Shaping a nanobody against an HPt domain

Our target is an HPt domain-containing protein from Anaerolineae, possibly just one domain of it: MIIDPSALESYREIMGDEADEFIADILETYLSDSINLLATLDEALSSGSVDKFVRAAHTLKSTSATVGAQQVSSLAANLEKRGQSENLSDLASDTVQIRKEYEQAAAQLKELFL

Our starting nanobody, numbered sequentially along its chain, is: QVQLVESGGGLVQAGDSLRLACAASGITSDLEIMGWFRQAPGKEREYIARIFIDFGLTYYADSVKGRYTISRDNAKNTAYLQMNSLKPEDTANYYCAAKRLPRDNTTPEEYDYWGQGTQVTVSS

Predicted complex (target, then binder):
């Protein structure tokens, strides 16, 4: 399963009547921001910007976990950790892989919740 | 392992504005929510506002909606609470809080880290 649906569904217990709006806010933000974050990863590799790379990977890790995109989150966590070593060589293929995983996750999120 | 320090409190007149800051230090990379609560004398701690750090989404209690704005400077690990059109009933000790897991995010008991508070007094 590409998306763990219980991640977002757990907010229905917490948020009650506001849950539908909150889940929609989270999903809209995730789908929009992730495109920009993936582009930032590629840009940071080209420019050698460790700081931009690590920040984008961290945000993608956290937001992917929230929406239940566990494979994307795991790949982003790995990129964050390796970026913190301040050596961005050898990461280009990993950014291709995480983009592929994101595209699958985004498609399933839209099917399940939109 | 996370320390939160509030600043910016003080004595102001009704109708004035104040900006509170909450600086986070320590192992902050896994924080997911920062929030503000307040406690007036003889009352329980009241949720005011929160920000989902990585999503940038902000939410407010009805009592402050339209008057308060929460924001965050990610580079400084600092959350801010801009308080406008202050009223005497806003007088309270204001607490910054933070949590790592996105569960119930308006209940004080669910927050992992707390500051010591900063007093805001609004005179009529």
């Amino acid at each position: 399963m590409i998306i763990d649906p219980s991640a977002l569904e757990s907010y229905r217990e917490i948020m009650g009547d506001e849950a539908d709006e909150f889940i929609a806010d989270i999903l809209e933000t995730y789908l929009s921001d992730s495109i920009n974050l993936l582009a930032t990863l590629d840009e940071a590799l080209s420019s050698g910007s460790v700081d931009k790379f690590v920040r984008a990977a961290h945000t993608l890790k956290s937001t992917s976990a929230t929406v239940g995109a566990q494979q994307v989150s795991s790949l982003a966590a790995n990129l964050e950790k390796r970026g913190q070593s301040e050596n961005l060589s050898d990461l280009a293929s990993d950014t291709v892989q995480i983009r592929k995983e994101y595209e699958q996750a985004a498609a399933q999120l839209k099917e399940l919740f939109l | 392992q996370v320390q939160l320090v509030e600043s910016g409190g003080g004595l102001v007149q009704a109708g004035d504005s104040l900006r509170l800051a909450c600086a986070a230090s320590g192992i902050t990379s896994d924080l997911e929510i920062m929030g503000w609560f307040r406690q007036a004398p003889g009352k329980e701690r009241e949720y005011i506002a929160r920000i989902f750090i990585d999503f940038g989404l902000t939410y407010y209690a009805d009592s402050v909606k339209g008057r308060y704005t929460i924001s965050r400077d990610n580079a400084k690990n600092t959350a801010y609470l801009q308080m406008n059109s202050l009223k005497p009933e806003d007088t309270a000790n204001y607490y910054c809080a933070a949590k790592r897991l996105p569960r119930d995010n308006t209940t004080p008991e669910e927050y992992d880290y707390w500051g010591q508070g900063t007093q805001v007094t609004v005179s009529s």

All the structures and effects we discuss come from computer prediction, and real binding may differ.

We begin with S29D, which is predicted to produce no net change in binding. This CDR1 position hydrogen bonds to the target's H58 through its backbone, so aspartate can keep the bond. The new negative charge lies near the target's E80, at no evident cost. We keep the starting design as the current lead.

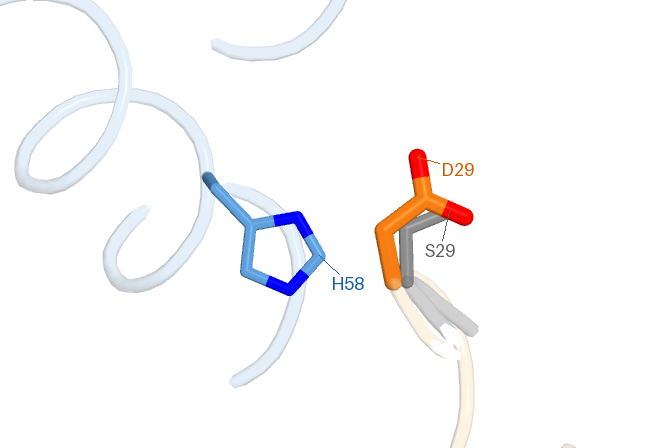
S29D near the target's H58, with the old side chain in gray, the new one in orange and target residues in blue. Throughout, dashed lines are the polar contacts of just the one model drawn; the text follows the consensus of the predictions, so the two can differ.

The binder bearing R50T, F52H and L57R is predicted to stick worse than the current lead. In CDR2, R50 only grazes the target's M15, but F52 rests against its F22, and L57 against its D25 and I26. The variant has no reliable pose. Making hydrophobic contacts polar may hurt, though we cannot single out a mutation, and we keep none.

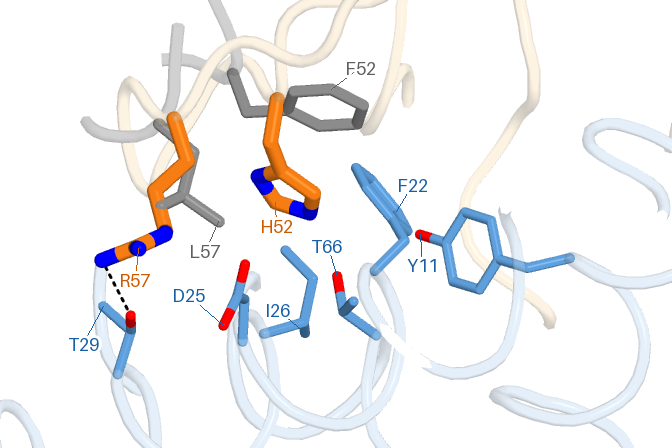
L57R and F52H, with the target's Y11, F22, D25, I26, T29 and T66.

Next comes K99A, and its predicted affinity is far higher than the current lead's. Neither lysine nor alanine at this CDR3 position makes lasting contact with the target. Elsewhere, the binder's D30 loses a salt bridge to the target's K61, and its F55 loses touch with the target's Y30. The contacts do not explain the gain; perhaps alanine lets the loop settle better. K99A is carried forward.

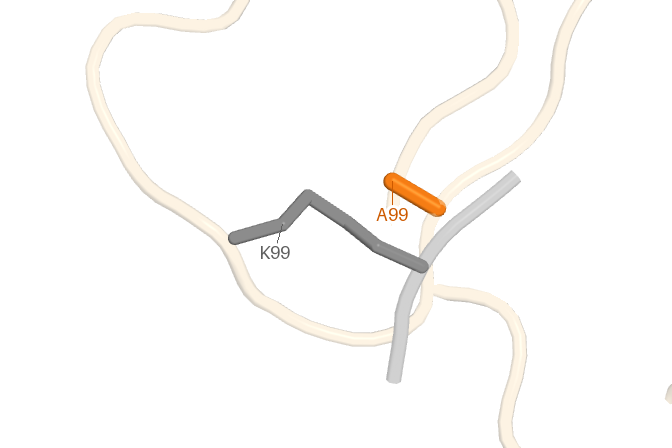
K99A, with no target residue close enough to draw.

Now we evaluate T106R. This binder is expected to bind more strongly than the current lead. The threonine in CDR3 has no stable contact, whereas arginine, long and positively charged, forms a salt bridge with the target's E18. That pairing probably accounts for the gain, and we keep it.

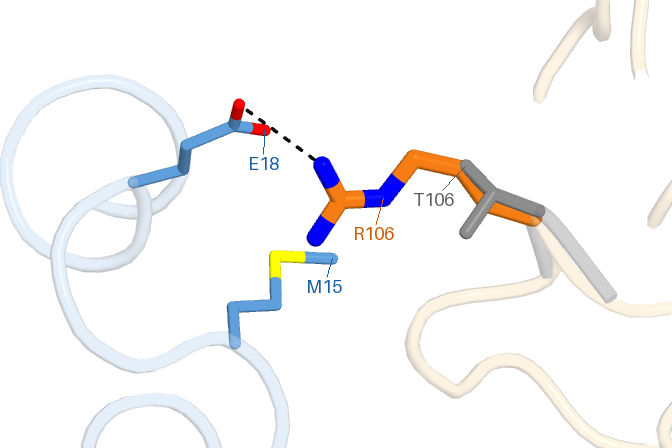
T106R, with the target's M15 and E18.

The predicted effect of L57I is that binding gets much weaker. Isoleucine meets the target's D25 and I26 just as leucine does, but the binder's P102 loses its backbone hydrogen bond to the target's Y11. Branching nearer the backbone may shift how the binder sits. The current lead stays.

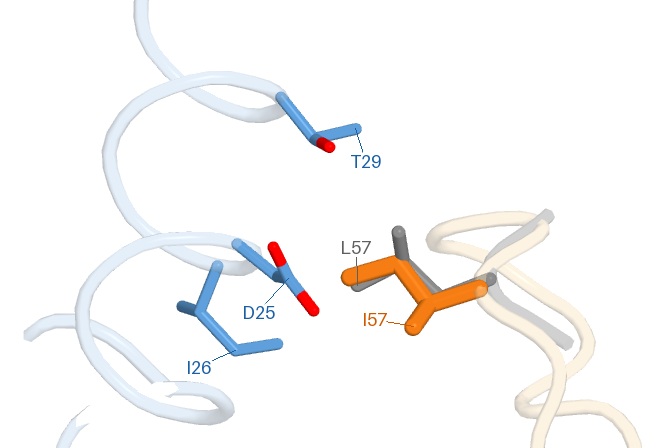
L57I, with the target's D25, I26 and T29.

Introduced together, E32Y and F55L produce a predicted loss in binding. In CDR1, E32 hydrogen bonds to the target's S62, while tyrosine leans against S62 and A65. In CDR2, F55 covers the target's I26, T29, T63 and T66, and leucine trades I26 for Y30. Some contacts form elsewhere, but the binder's S29 and Y59 lose hydrogen bonds to the target's H58 and D25. Either mutation could be responsible, and both are dropped.

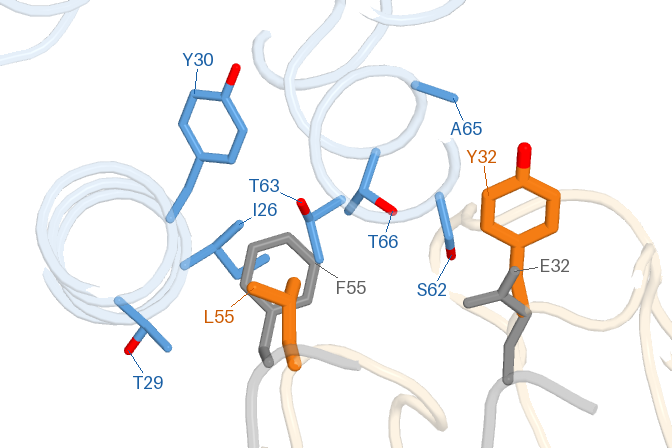
F55L and E32Y, with the target's I26, T29, Y30, S62, T63, A65 and T66.

The binder bearing F55I is modelled as sticking far worse than the current lead. Where phenylalanine spans the target's I26, T29, T63 and T66, isoleucine leaves us without a trustworthy pose. This helical surface seems to need a broad, flat ring more than hydrophobicity alone. F55 stays.

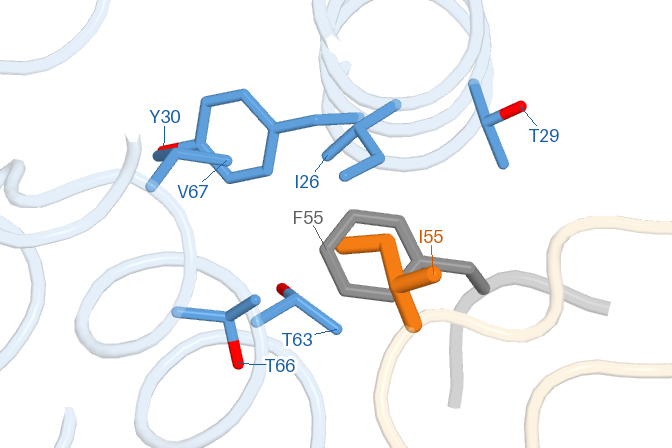
F55I, with the target's I26, T29, Y30, T63, T66 and V67.

For L57I combined with P102I, predicted affinity is higher than the current lead's. I57 again meets the target's D25 and I26. In CDR3, position 102 exchanges its backbone hydrogen bond to the target's Y11 for side-chain packing against Y11 and F22. The binder's R50 gains a salt bridge to the target's E18 and its Y59 reaches E21, although its D104 now lies near the like-charged E18. Since L57I alone does badly, P102I makes the difference, probably by covering those aromatic rings. We keep both.

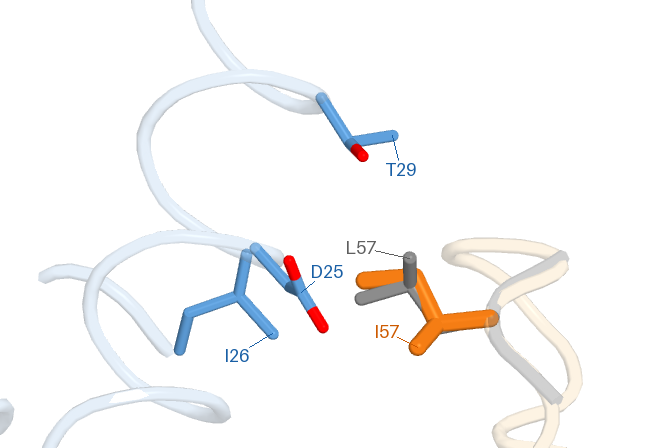
L57I, with the target's D25, I26 and T29.

We then evaluate I57V. This binder is expected to bind about as strongly as the current lead. The shorter valine still touches the target's D25 but no longer I26, so that contact appears dispensable here. We stay with isoleucine.

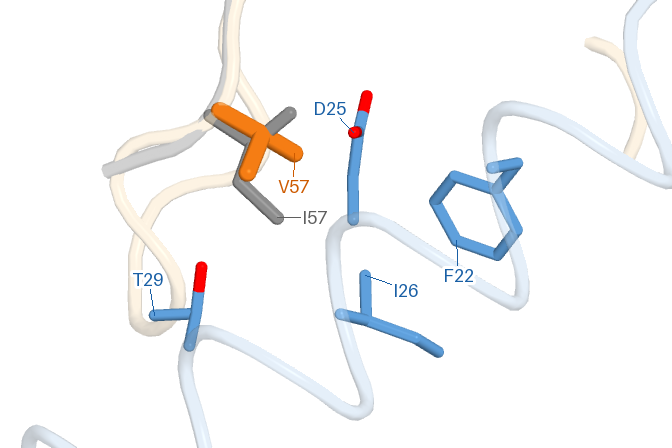
I57V, with the target's F22, D25, I26 and T29.

With D54G, the predicted effect is that binding gets much weaker. This CDR2 aspartate nestles against the target's T59 and S62 and hydrogen bonds to S62. Glycine does none of that, and the binder's S29 and E32 also lose their hydrogen bonds. New contacts from its F55 and Y59 do not compensate. The aspartate probably anchors this region, and glycine may loosen the loop as well. D54 stays.

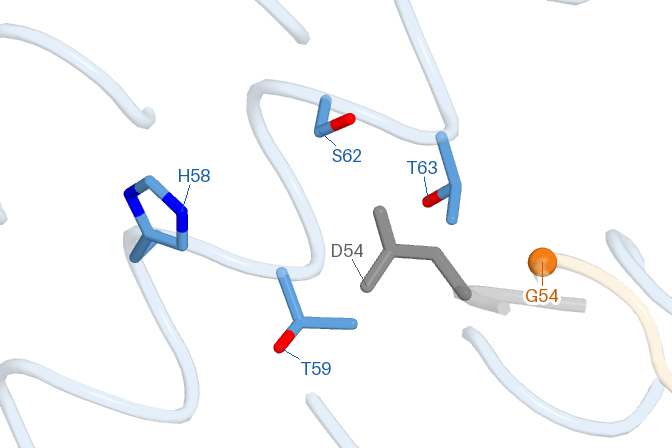
D54G, with the target's H58, T59, S62 and T63.

Introduced into the current lead, E32A, I33V and T107S produce a predicted gain in binding. Alanine gives up the hydrogen bond from E32 to the target's S62, while position 33 in CDR1 and position 107 in CDR3 have no persistent target contact before or after. The contacts offer no explanation, and we cannot divide the credit. All three are carried forward.

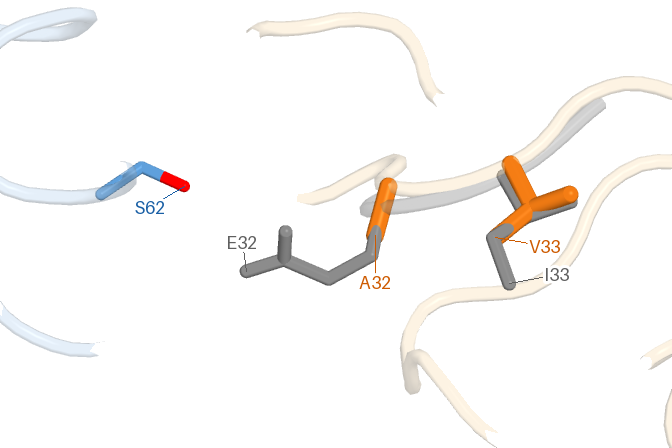
E32A and I33V, with the target's S62.

The binder bearing S29R is predicted to stick about as well as the current lead. Arginine preserves the backbone hydrogen bond to the target's H58 and also lies against that residue. As with aspartate earlier, the side chain seems to matter little. We retain serine.

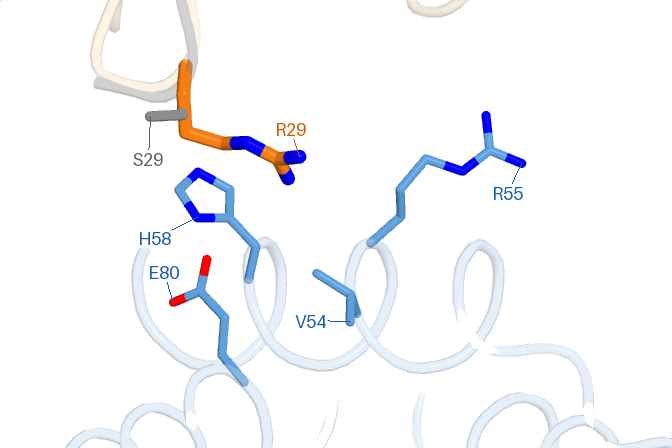
S29R, with the target's V54, R55, H58 and E80.

For I102P together with D104R, computed affinity is far lower than the current lead's. Position 104 stays against the target's M15 and swaps repulsion from E18 for salt bridges with D17 and E18, which looks attractive. But proline leaves the target's Y11 and F22 and merely brushes I14, while the binder's S29 and D54 lose hold of the target's H58 and S62. The new charge pairs apparently cannot offset those losses, and we keep neither mutation.

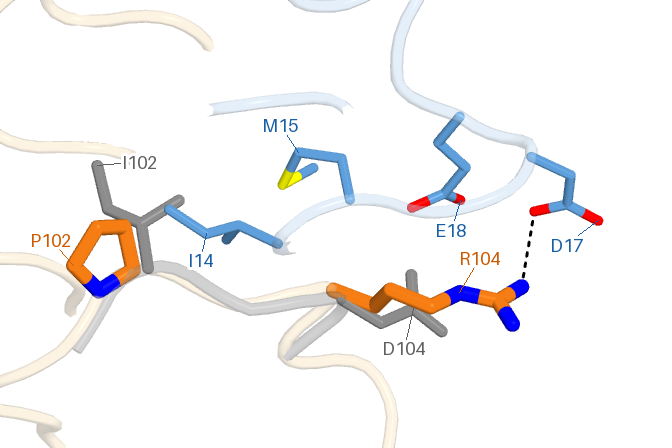
D104R and I102P, with the old binder overlaid on the new pose and the target's I14, M15, D17 and E18.

We evaluate I102R. This binder is expected to bind far more weakly than the current lead. Arginine abandons the target's Y11 and F22 and only skims I14 and M15. Again the binder's S29 and D54 lose their hydrogen bonds, despite added packing in CDR2. A long, charged side chain seems a poor match for this aromatic patch, so I102 stays.

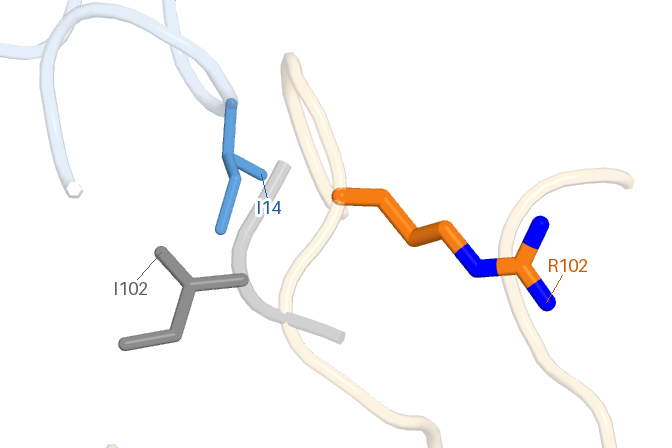
I102R, with the old binder overlaid on the new pose and the target's I14.

The predicted effect of D54N with R106H is that binding gets much weaker. Asparagine still hydrogen bonds to the target's S62 and adds T66, though the binder's S29 loses its bond to H58. R106 forms salt bridges with the target's D17 and E18 and a hydrogen bond to the M15 backbone; the shorter, mostly neutral histidine only hydrogen bonds to E18. Losing those charge pairs is a plausible cause, but this trial cannot separate the mutations. Both are dropped.

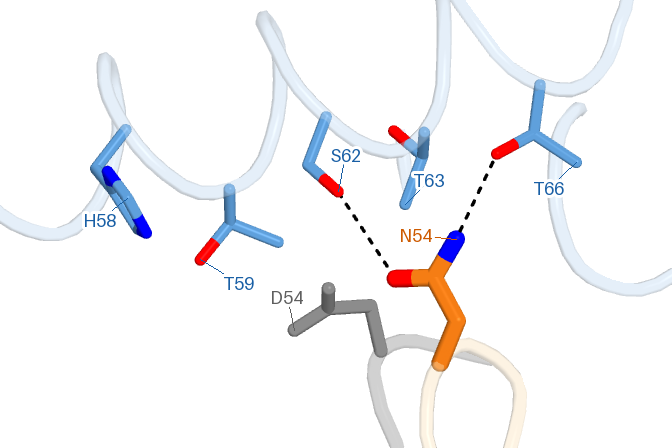
D54N, with the target's H58, T59, S62, T63 and T66.

Introduced together, F52L, R100Y and I102P produce no net change in predicted binding. L52 touches the target's I26 as well as F22, position 100 makes no lasting contact either way, and proline trades packing against the target's Y11 and F22 for a backbone hydrogen bond to Y11. The binder's I57 and Y59 gain contact with the target's T29 and D25, while its R50 loses the salt bridge to E18. Gains and losses may cancel, and the current lead stays.

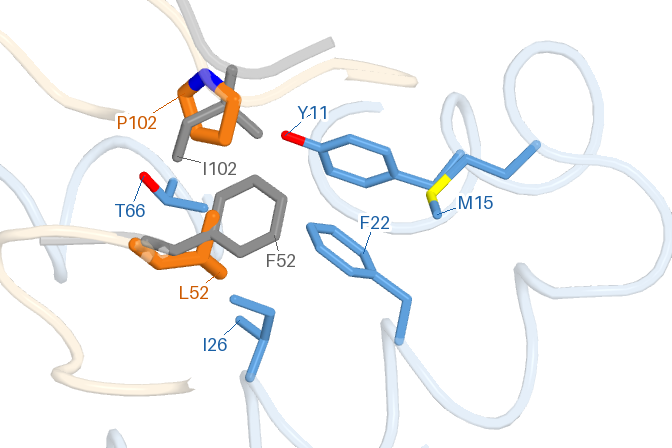
I102P and F52L, with the target's Y11, M15, F22, I26 and T66.

The binder bearing I102P alone is predicted to stick far worse than the current lead. Proline touches the target's Y11 but loses F22, and a new contact between the binder's R103 and the target's I14 does not make up for it. This supports the value of isoleucine, and suggests that F52L, R100Y or both compensate for proline in the previous trial. We keep I102.

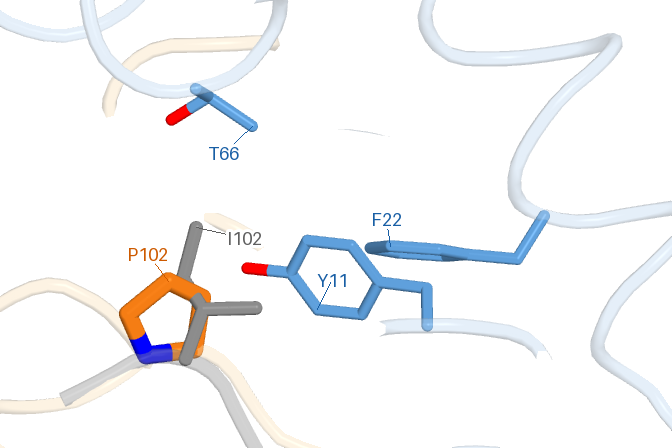
I102P, with the target's Y11, F22 and T66.

Our best design therefore carries E32A, I33V, L57I, K99A, P102I, T106R and T107S. It has a confidently modelled interface and is predicted to bind far better than the starting nanobody.

Its sequence is: QVQLVESGGGLVQAGDSLRLACAASGITSDLAVMGWFRQAPGKEREYIARIFIDFGITYYADSVKGRYTISRDNAKNTAYLQMNSLKPEDTANYYCAAARLIRDNRSPEEYDYWGQGTQVTVSS

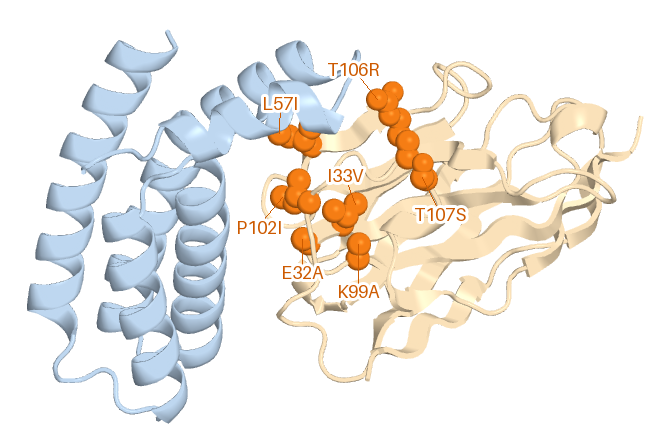
The final complex, with the target in pale blue, the binder in pale orange and the side chains that differ from the start as orange spheres.

So what does this target want from a binder? The predictions favor hydrophobic cover for its helices: phenylalanine at binder position 55 over the target's I26, T29, T63 and T66, and isoleucine at 102 against its Y11 and F22. The binder's F52 and Y59 also surround the target's F22, and with I102 present, either isoleucine or valine serves at 57. For polar partners, they favor aspartate at binder position 54 facing the target's S62, and arginine at 106 facing its acidic D17 and E18, with the binder's R50 alongside. Off the contact surface, they favor alanine over lysine at binder position 99, while position 29 binds through its backbone and tolerates either charge.

The predictions argue against glycine at binder position 54, isoleucine at 55 and arginine at 102, and against pairing I57 with P102 without compensating mutations. They also favor judging mutations in context, since an extra salt bridge may not rescue a binder that loses its fit elsewhere.